# Mutational analysis of a nanobody against a bacterial antitoxin domain

The target was a bacterial antitoxin Xre/MbcA/ParS-like toxin-binding domain-containing protein, and the binder was a nanobody (VHH).

Target sequence: MPLEDEYPGDADWQSTVELYKEDYLDEDAHTLAQALGGDLDLAVVLRGRRGLKEGLWWIERKVPALDNVRPVDCLEDPRLIRRLRTALMSMP

Starting nanobody: QVQLQESGGGLVQAGGSLRLSCAASGFTVSDYTMGWYRQAPGKEREFVAAILSRGITVYADSVKGRFTISRDNAKNTVYLQMNSLKPEDTAVYYCAAPDTDEEEFEEYWGQGTQVTVSS

Modelled complex:
């Protein structure tokens, strides 16, 4: 089943974002947001999971958990945004 | 074999400009995220700017508005145009490319080029 169908909802996403902001709302998160269309919530979670350098690399990879979509290509499609959020909340 | 060669550093007065070049061989720069980092004496290497494979550019706050990253795909070269230079920009500047042939993240770095900004 598509990963976006497993999206736990906006409340769970916001809780994840707030948790990551405690430690990772820093200059590197703001730099990642530049590459993510200005989405600071996505950026702060990615900053915490991968850091700046690996994050900048990862967002341009075709990611198997995203059905081989690149994270940067998710940003203008609400269904793909949910897929990306779900991946960030559940991937190791 | 991946190689990165930086050039264009030197001594410049505050307020001046320099253009750094990073010539790459062994891969195509437009296929990868290319970055500039810098390291001042006694400090850790810090992010300056990156250009993503799709052409999006990102900058550290300290250089935003003054520095411009770009690339010339025909020359397989990445540039850093540095304007309005300040003494705090003094550092060795490094070009970086990720190794993306595998699923693992790895990095390649050039030898660096010294930029010295006098007041």

The site was largely helical. It combined the target's nonpolar Ala35, Leu52, Leu56, Trp57 and Val72 with its polar Thr31 and Gln34 and charged residues including Glu27, Lys53, Glu60, Arg61 and Arg70. The starting nanobody engaged it through all three complementarity-determining regions (CDRs) and framework residues Tyr37, Phe47 and Asp61.

All structures and effects on binding were computed, not measured. Residues are numbered sequentially along each chain, not by an antibody scheme, and below they belong to the binder unless assigned to the target. Each mutant was built from and compared with the best design so far, called the reference.

## 1. Leu52Lys/Val58Asp

In CDR2, Leu52 rested against target Glu60, and Val58 against target Thr31, Gln34, Ala35 and Leu56. The mutant was a far poorer predicted binder, and the starting design remained the reference. No reliable pose emerged, so new contacts could not be assigned. Placing charges in two packed, nonpolar positions probably carried a high cost in lost hydration.

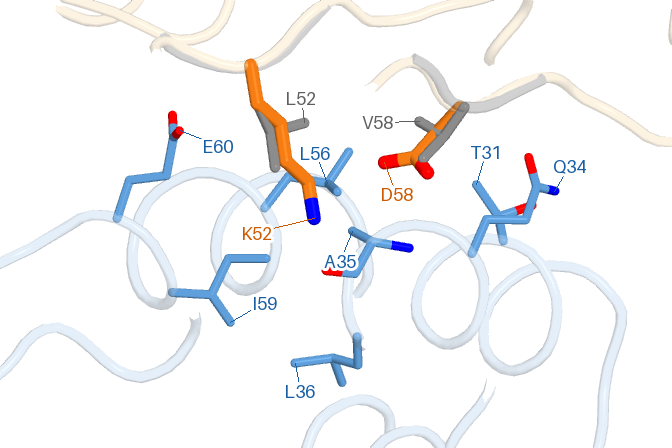
Leu52Lys/Val58Asp overlaid on the reference pose near target Thr31, Gln34, Ala35, Leu56 and Glu60, with old side chains gray, new ones orange and target residues blue. Each close-up shows one of several predicted models, with close polar atoms joined by dashes; the text goes by what most predictions agree on, which may be fewer bonds.

## 2. Leu52Lys/Val58Gln

Lysine again replaced the leucine beside target Glu60, while glutamine replaced the valine lying on target Thr31, Gln34, Ala35 and Leu56. This pair also underperformed severely in silico and was discarded. Its placement on the target was uncertain. Avoiding a charge at position 58 was therefore not enough, which cast suspicion on Lys52 without clearing Gln58.

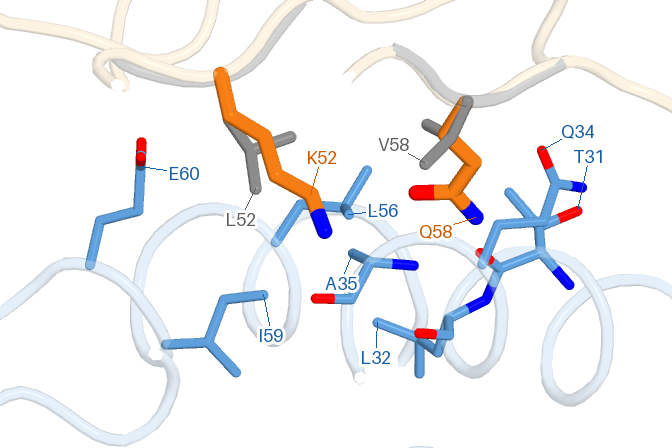
Leu52Lys/Val58Gln overlaid on the reference pose, with target Thr31, Gln34, Ala35, Leu56 and Glu60.

## 3. Leu52Asn/Thr100Glu

Leu52 contacted target Glu60, whereas Thr100 in CDR3 had no stable partner. Mutating both gave a much poorer predicted binder, leaving the reference unchanged. Asn52 hydrogen-bonded to target Glu60, but Thr33 lost its bonds to target Leu56 and Glu60, and the Ser53 backbone lost its bond to that glutamate. The new amide may have disrupted the surrounding network, although Glu100 could also have contributed.

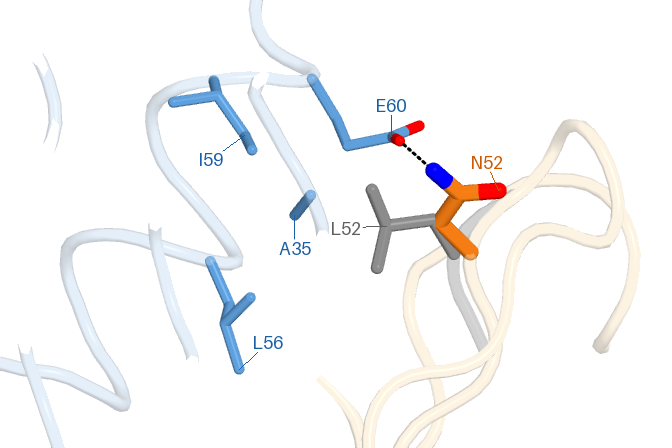
Leu52Asn with target Ala35, Leu56, Ile59 and Glu60.

## 4. Arg54Ile/Ile56Arg

Arg54 in CDR2 formed a salt bridge with target Asp73 and hydrogen bonds with target Glu60 and Val72, but lay near the like charge of target Arg70. Ile56 only grazed target Gln34 and Ala35. The mutant outperformed the starting design in silico and became the reference.

Ile54 kept its backbone bond to target Glu60, and Arg56 lay against target Ala35 and bonded to its backbone. Ser53 gained a bond to target Arg70, while Val58 lost contact with target Leu56. Relief of charge repulsion, the new hydrogen bonds, or both may have outweighed the lost salt bridge.

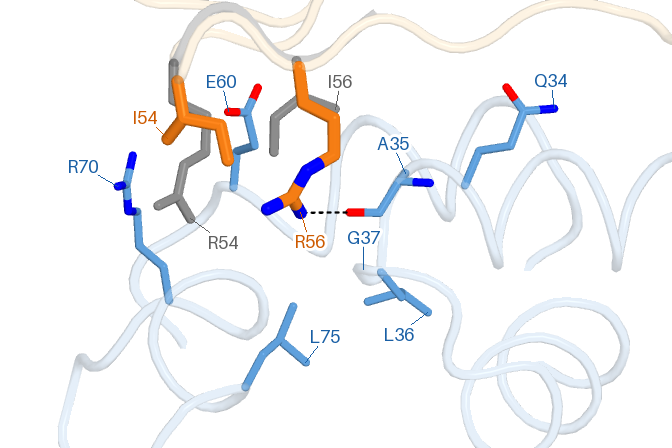
Arg54Ile/Ile56Arg with target Gln34, Ala35, Glu60 and Arg70.

## 5. Leu52Asp/Glu103Ala

Leu52 now touched target Ala35 as well as Glu60, and Glu103 in CDR3 brushed target Trp57. The mutant proved a far poorer predicted binder and was dropped. Asp52 sat against the negative charge of target Glu60, and hydrogen bonds from Ser53, Ile54 and Arg56 to target Arg70, Glu60 and Ala35, respectively, disappeared. Repulsion that unsettled CDR2 was the likeliest cause, though Glu103Ala was not tested alone.

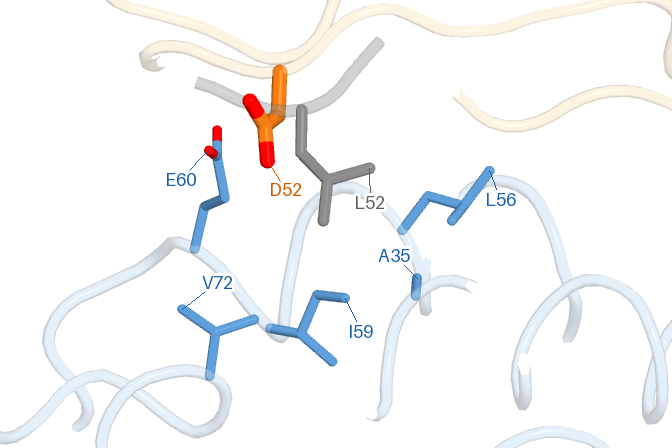
Leu52Asp with target Ala35, Leu56, Ile59, Glu60 and Val72.

## 6. Ser53Asn/Glu103Gln

Ser53 in CDR2 hydrogen-bonded to target Glu60 and Arg70, while Glu103 had only marginal contact with target Trp57. In silico, the mutant underperformed the reference, which was retained. Asn53 kept the backbone bond to target Glu60 and a bond to target Arg70, but its side chain merely leaned on the glutamate. Gln103 remained peripheral. These small contact changes did not clearly explain the decline.

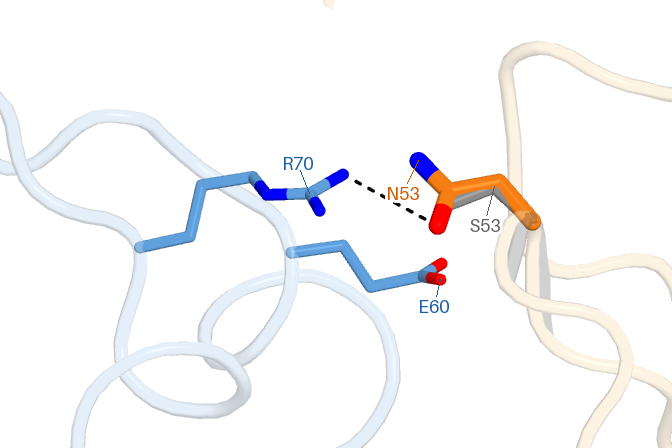
Ser53Asn with target Glu60 and Arg70.

## 7. Leu52Phe/Pro98Leu

Larger nonpolar residues replaced Leu52, which touched target Ala35 and Glu60, and CDR3 residue Pro98, which lay on target Trp57. The result was a poorer predicted binder and was not kept. Phe52 additionally reached target Leu56 and Ile59, Leu98 reached target Leu56, and Asp99 and Thr100 engaged target Trp57. However, Thr33 lost its hydrogen bonds to target Leu56 and Glu60. The added bulk may have left this polar residue without partners.

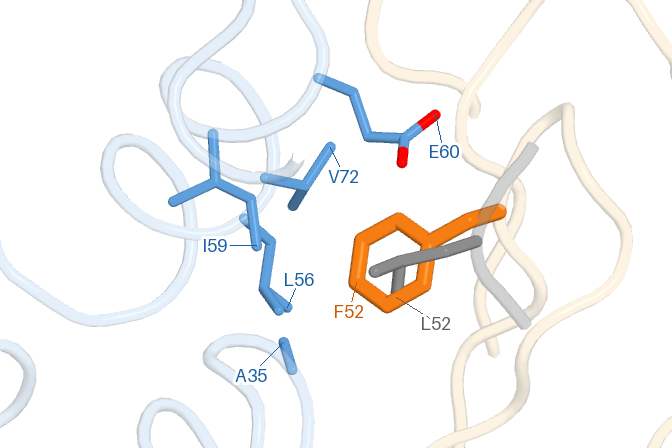
Leu52Phe with target Ala35, Leu56, Ile59 and Glu60.

## 8. Val58Ile/Glu103Gln

Val58 sat against target Thr31, Gln34 and Ala35, and Glu103 skimmed target Trp57. This mutant underperformed in silico and was set aside. Ile58 kept the same neighbors and Gln103 lightly touched target Arg61, but Ser53 lost its bond to target Arg70 and Asp61 its packing against target Glu27. The extra methyl group may have shifted the binder. Alternatively, Glu103Gln, shared with mutant 6, may have been unfavorable itself.

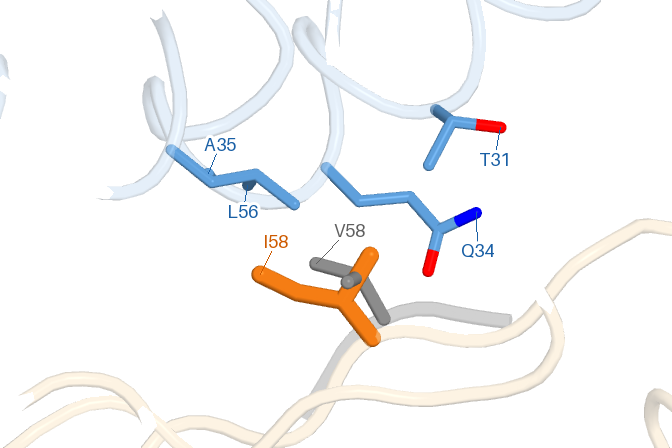
Val58Ile with target Thr31, Gln34, Ala35 and Leu56.

## 9. Leu52Lys/Ser53Arg

Positive charges replaced Leu52, which contacted target Ala35 and Glu60, and Ser53, which bonded to target Glu60 and Arg70. The mutant was a much poorer predicted binder, and the reference stood. As with every Lys52 mutant, no dependable binding mode was found. The nearby glutamate apparently could not compensate for exchanging leucine for a charged side chain.

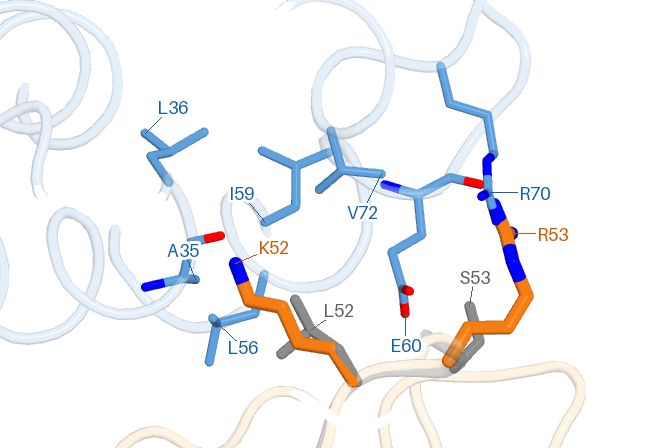
Leu52Lys/Ser53Arg overlaid on the reference pose, with target Ala35, Leu56, Glu60 and Arg70.

## 10. Tyr32Glu/Tyr59Asn

Tyr32 in CDR1 scarcely reached target Glu60, and Tyr59 in CDR2 bonded through its backbone to target Gln34. Predicted binding was essentially unchanged, so neither mutation was adopted. Glu32 formed a salt bridge with target Arg61, without evident net benefit. Asn59 preserved the bond to target Gln34, presumably because a main-chain interaction did not require the aromatic ring.

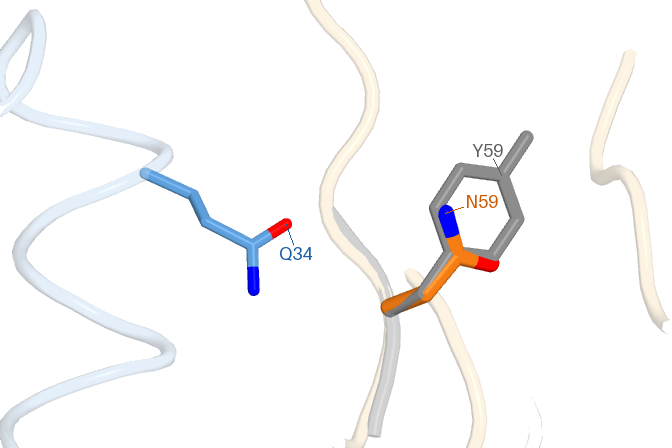
Tyr59Asn with target Gln34.

## 11. Ser53Gly/Glu103Asn

These mutations removed the Ser53 hydroxyl, which bonded to target Glu60 and Arg70, and the Glu103 charge near target Trp57. The mutant performed about as well in silico as the reference and did not replace it. Gly53 retained the backbone bond to target Glu60, and Asn103 grazed target Arg61. Thr33 gained contacts with target Leu56 and Trp57, while Phe105 lost those with target Lys53 and Trp57. Either the hydroxyl mattered little, or gains and losses cancelled.

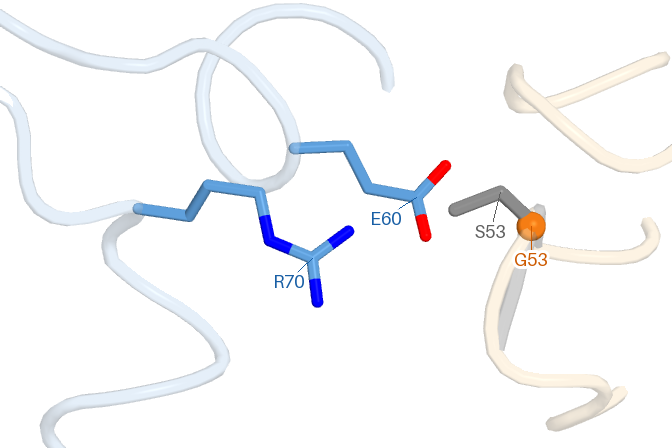
Ser53Gly with target Glu60 and Arg70.

## 12. Thr100Pro/Glu107Met

In CDR3, Thr100 made no persistent contact, whereas Glu107 lay along target Lys53 and formed a salt bridge with it. The mutant was a better predicted binder, and both mutations were carried forward. Met107 still rested on target Lys53, Pro100 had no steady partner, and Ile54 gained contact with target Val72. Methionine may have suited the lysine's hydrocarbon stem, and proline may have stiffened the loop, but their effects were not separated.

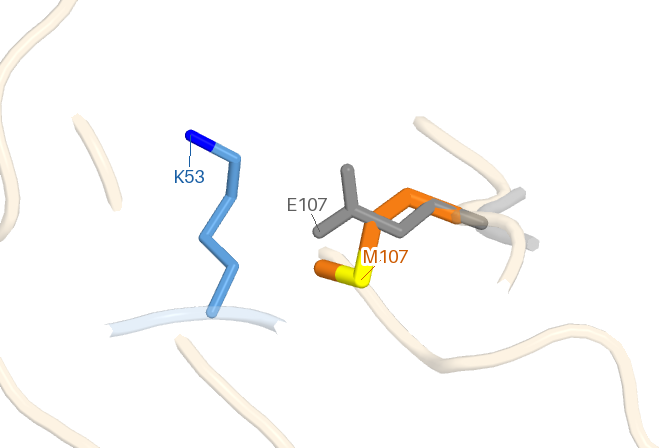
Glu107Met with target Lys53.

## 13. Glu103Asp/Glu106Ile

Glu103 made glancing contact with target Trp57, and Glu106, also in CDR3, had no lasting contact. The mutant was comparable in silico to the reference, which stayed in place. Asp103 formed a salt bridge with target Arg61, and Ile106 remained unengaged. As in mutant 10, pairing with this arginine brought no net gain, perhaps because water competed for the charges.

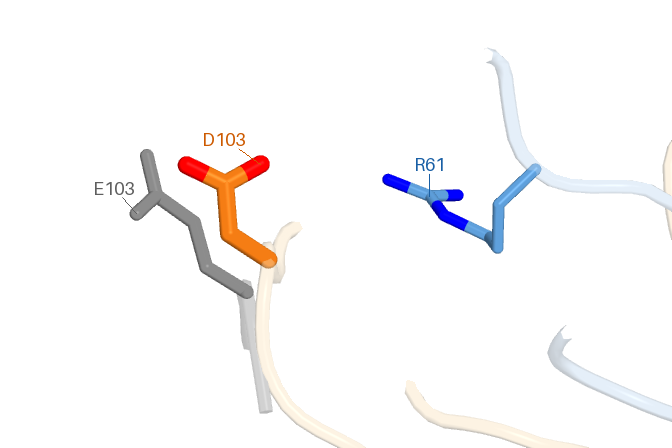
Glu103Asp with target Arg61.

## 14. Ile54Arg/Arg56Ile

The starting residues were restored in place of Ile54, which contacted target Glu60 and Val72, and Arg56, which bonded to target Ala35. The reversion underperformed in silico and was rejected. Arg54 regained the salt bridge with target Asp73 but lacked the backbone bond to target Glu60, and Ile56 hardly reached target Gln34 and Ala35. This supported the Ile54/Arg56 pair in a second background without showing which residue mattered more.

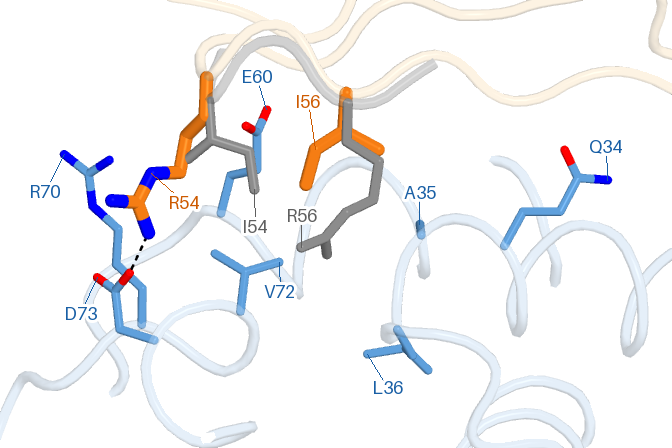
Ile54Arg/Arg56Ile with target Ala35, Glu60, Arg70, Val72 and Asp73.

## 15. Thr33Leu/Pro98Ala

Thr33 in CDR1 hydrogen-bonded to target Glu60 and the backbone of target Leu56, while Pro98 rested on target Trp57. The mutant outperformed the reference in silico and replaced it. Leu33 exchanged those bonds for packing against target Leu56 and Trp57, and Ala98 still touched the tryptophan. The backbones of Asp99 and Glu102 bonded to target Trp57 and Arg61, respectively, and Pro100 met target Glu60, although Leu52 lost contact with target Ala35.

Mutants 3 and 7 had lost the Thr33 bonds while keeping a polar residue there, whereas leucine had no hydroxyl to satisfy. The smaller Ala98 may also have let CDR3 settle closer, so neither mutation could be credited alone.

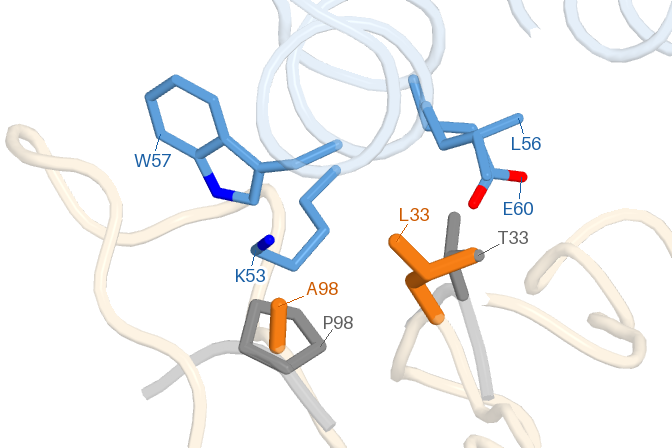
Thr33Leu/Pro98Ala with target Lys53, Leu56, Trp57 and Glu60.

## 16. Ser53Arg/Pro100Thr

Ser53 bonded to target Glu60 through both backbone and side chain, and Pro100 lay against the same residue. The mutant was neither a clearly better nor a poorer predicted binder, and the reference was kept. Arg53 retained only the backbone bond, while Thr100 touched target Trp57 and Glu60. Proline thus seemed dispensable in this background, and the tolerance of Arg53 pointed to Lys52 as the main liability in mutant 9.

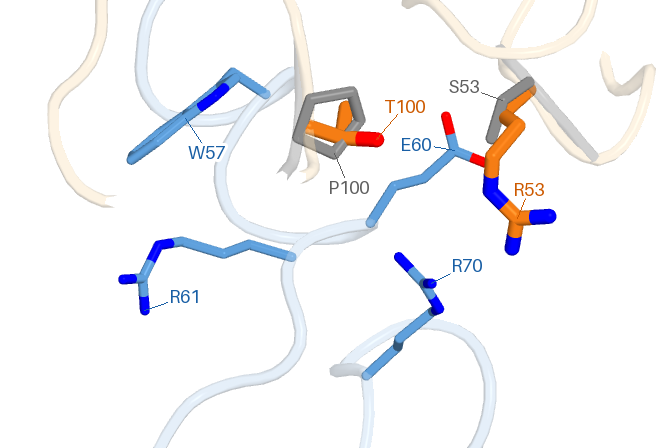
Ser53Arg/Pro100Thr with target Trp57, Glu60, Arg61 and Arg70.

## Final design and target preferences

Mutant 15 was the best design overall, combining Arg54Ile/Ile56Arg, Thr100Pro/Glu107Met and Thr33Leu/Pro98Ala. It was a far better predicted binder than the starting nanobody, and its interface was modelled with confidence.

Final nanobody: QVQLQESGGGLVQAGGSLRLSCAASGFTVSDYLMGWYRQAPGKEREFVAAILSIGRTVYADSVKGRFTISRDNAKNTVYLQMNSLKPEDTAVYYCAAADPDEEEFEMYWGQGTQVTVSS

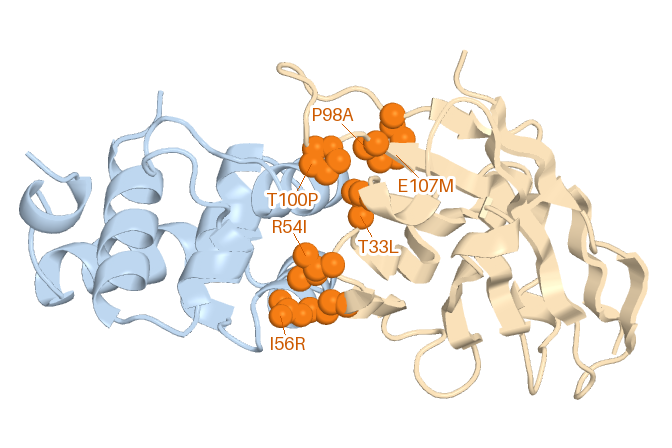
The final complex, with the target pale blue, the binder pale orange and side chains that differ from the start shown as orange spheres.

Because mutations came in pairs, preferences at single positions remained inferences. The predictions favored nonpolar coverage of the target helix bearing Lys53, Leu56 and Trp57. This came from aliphatic Leu33, small Ala98 and flexible Met107, alongside the aromatic Tyr37, Phe47 and Phe105, which were never varied. In CDR2, they favored modest aliphatic side chains at Leu52 and Val58, together with nonpolar Ile54 beside target Val72 and a long hydrogen-bond donor, Arg56, reaching the backbone of target Ala35. Positions 53 and 59 kept their backbone bonds to target Glu60 and Gln34 with different side chains and tolerated some substitution.

The predictions argued against charged, polar or aromatic replacements for Leu52, and against polar or larger replacements for Val58. Pairs containing Glu103Gln were also disfavored. Salt bridges were a poor guide, since adding them at target Arg61 brought no net gain and improved designs gave up those with target Asp73 and Lys53. Overall, the predictions favored well-fitted nonpolar packing supported by backbone hydrogen bonds.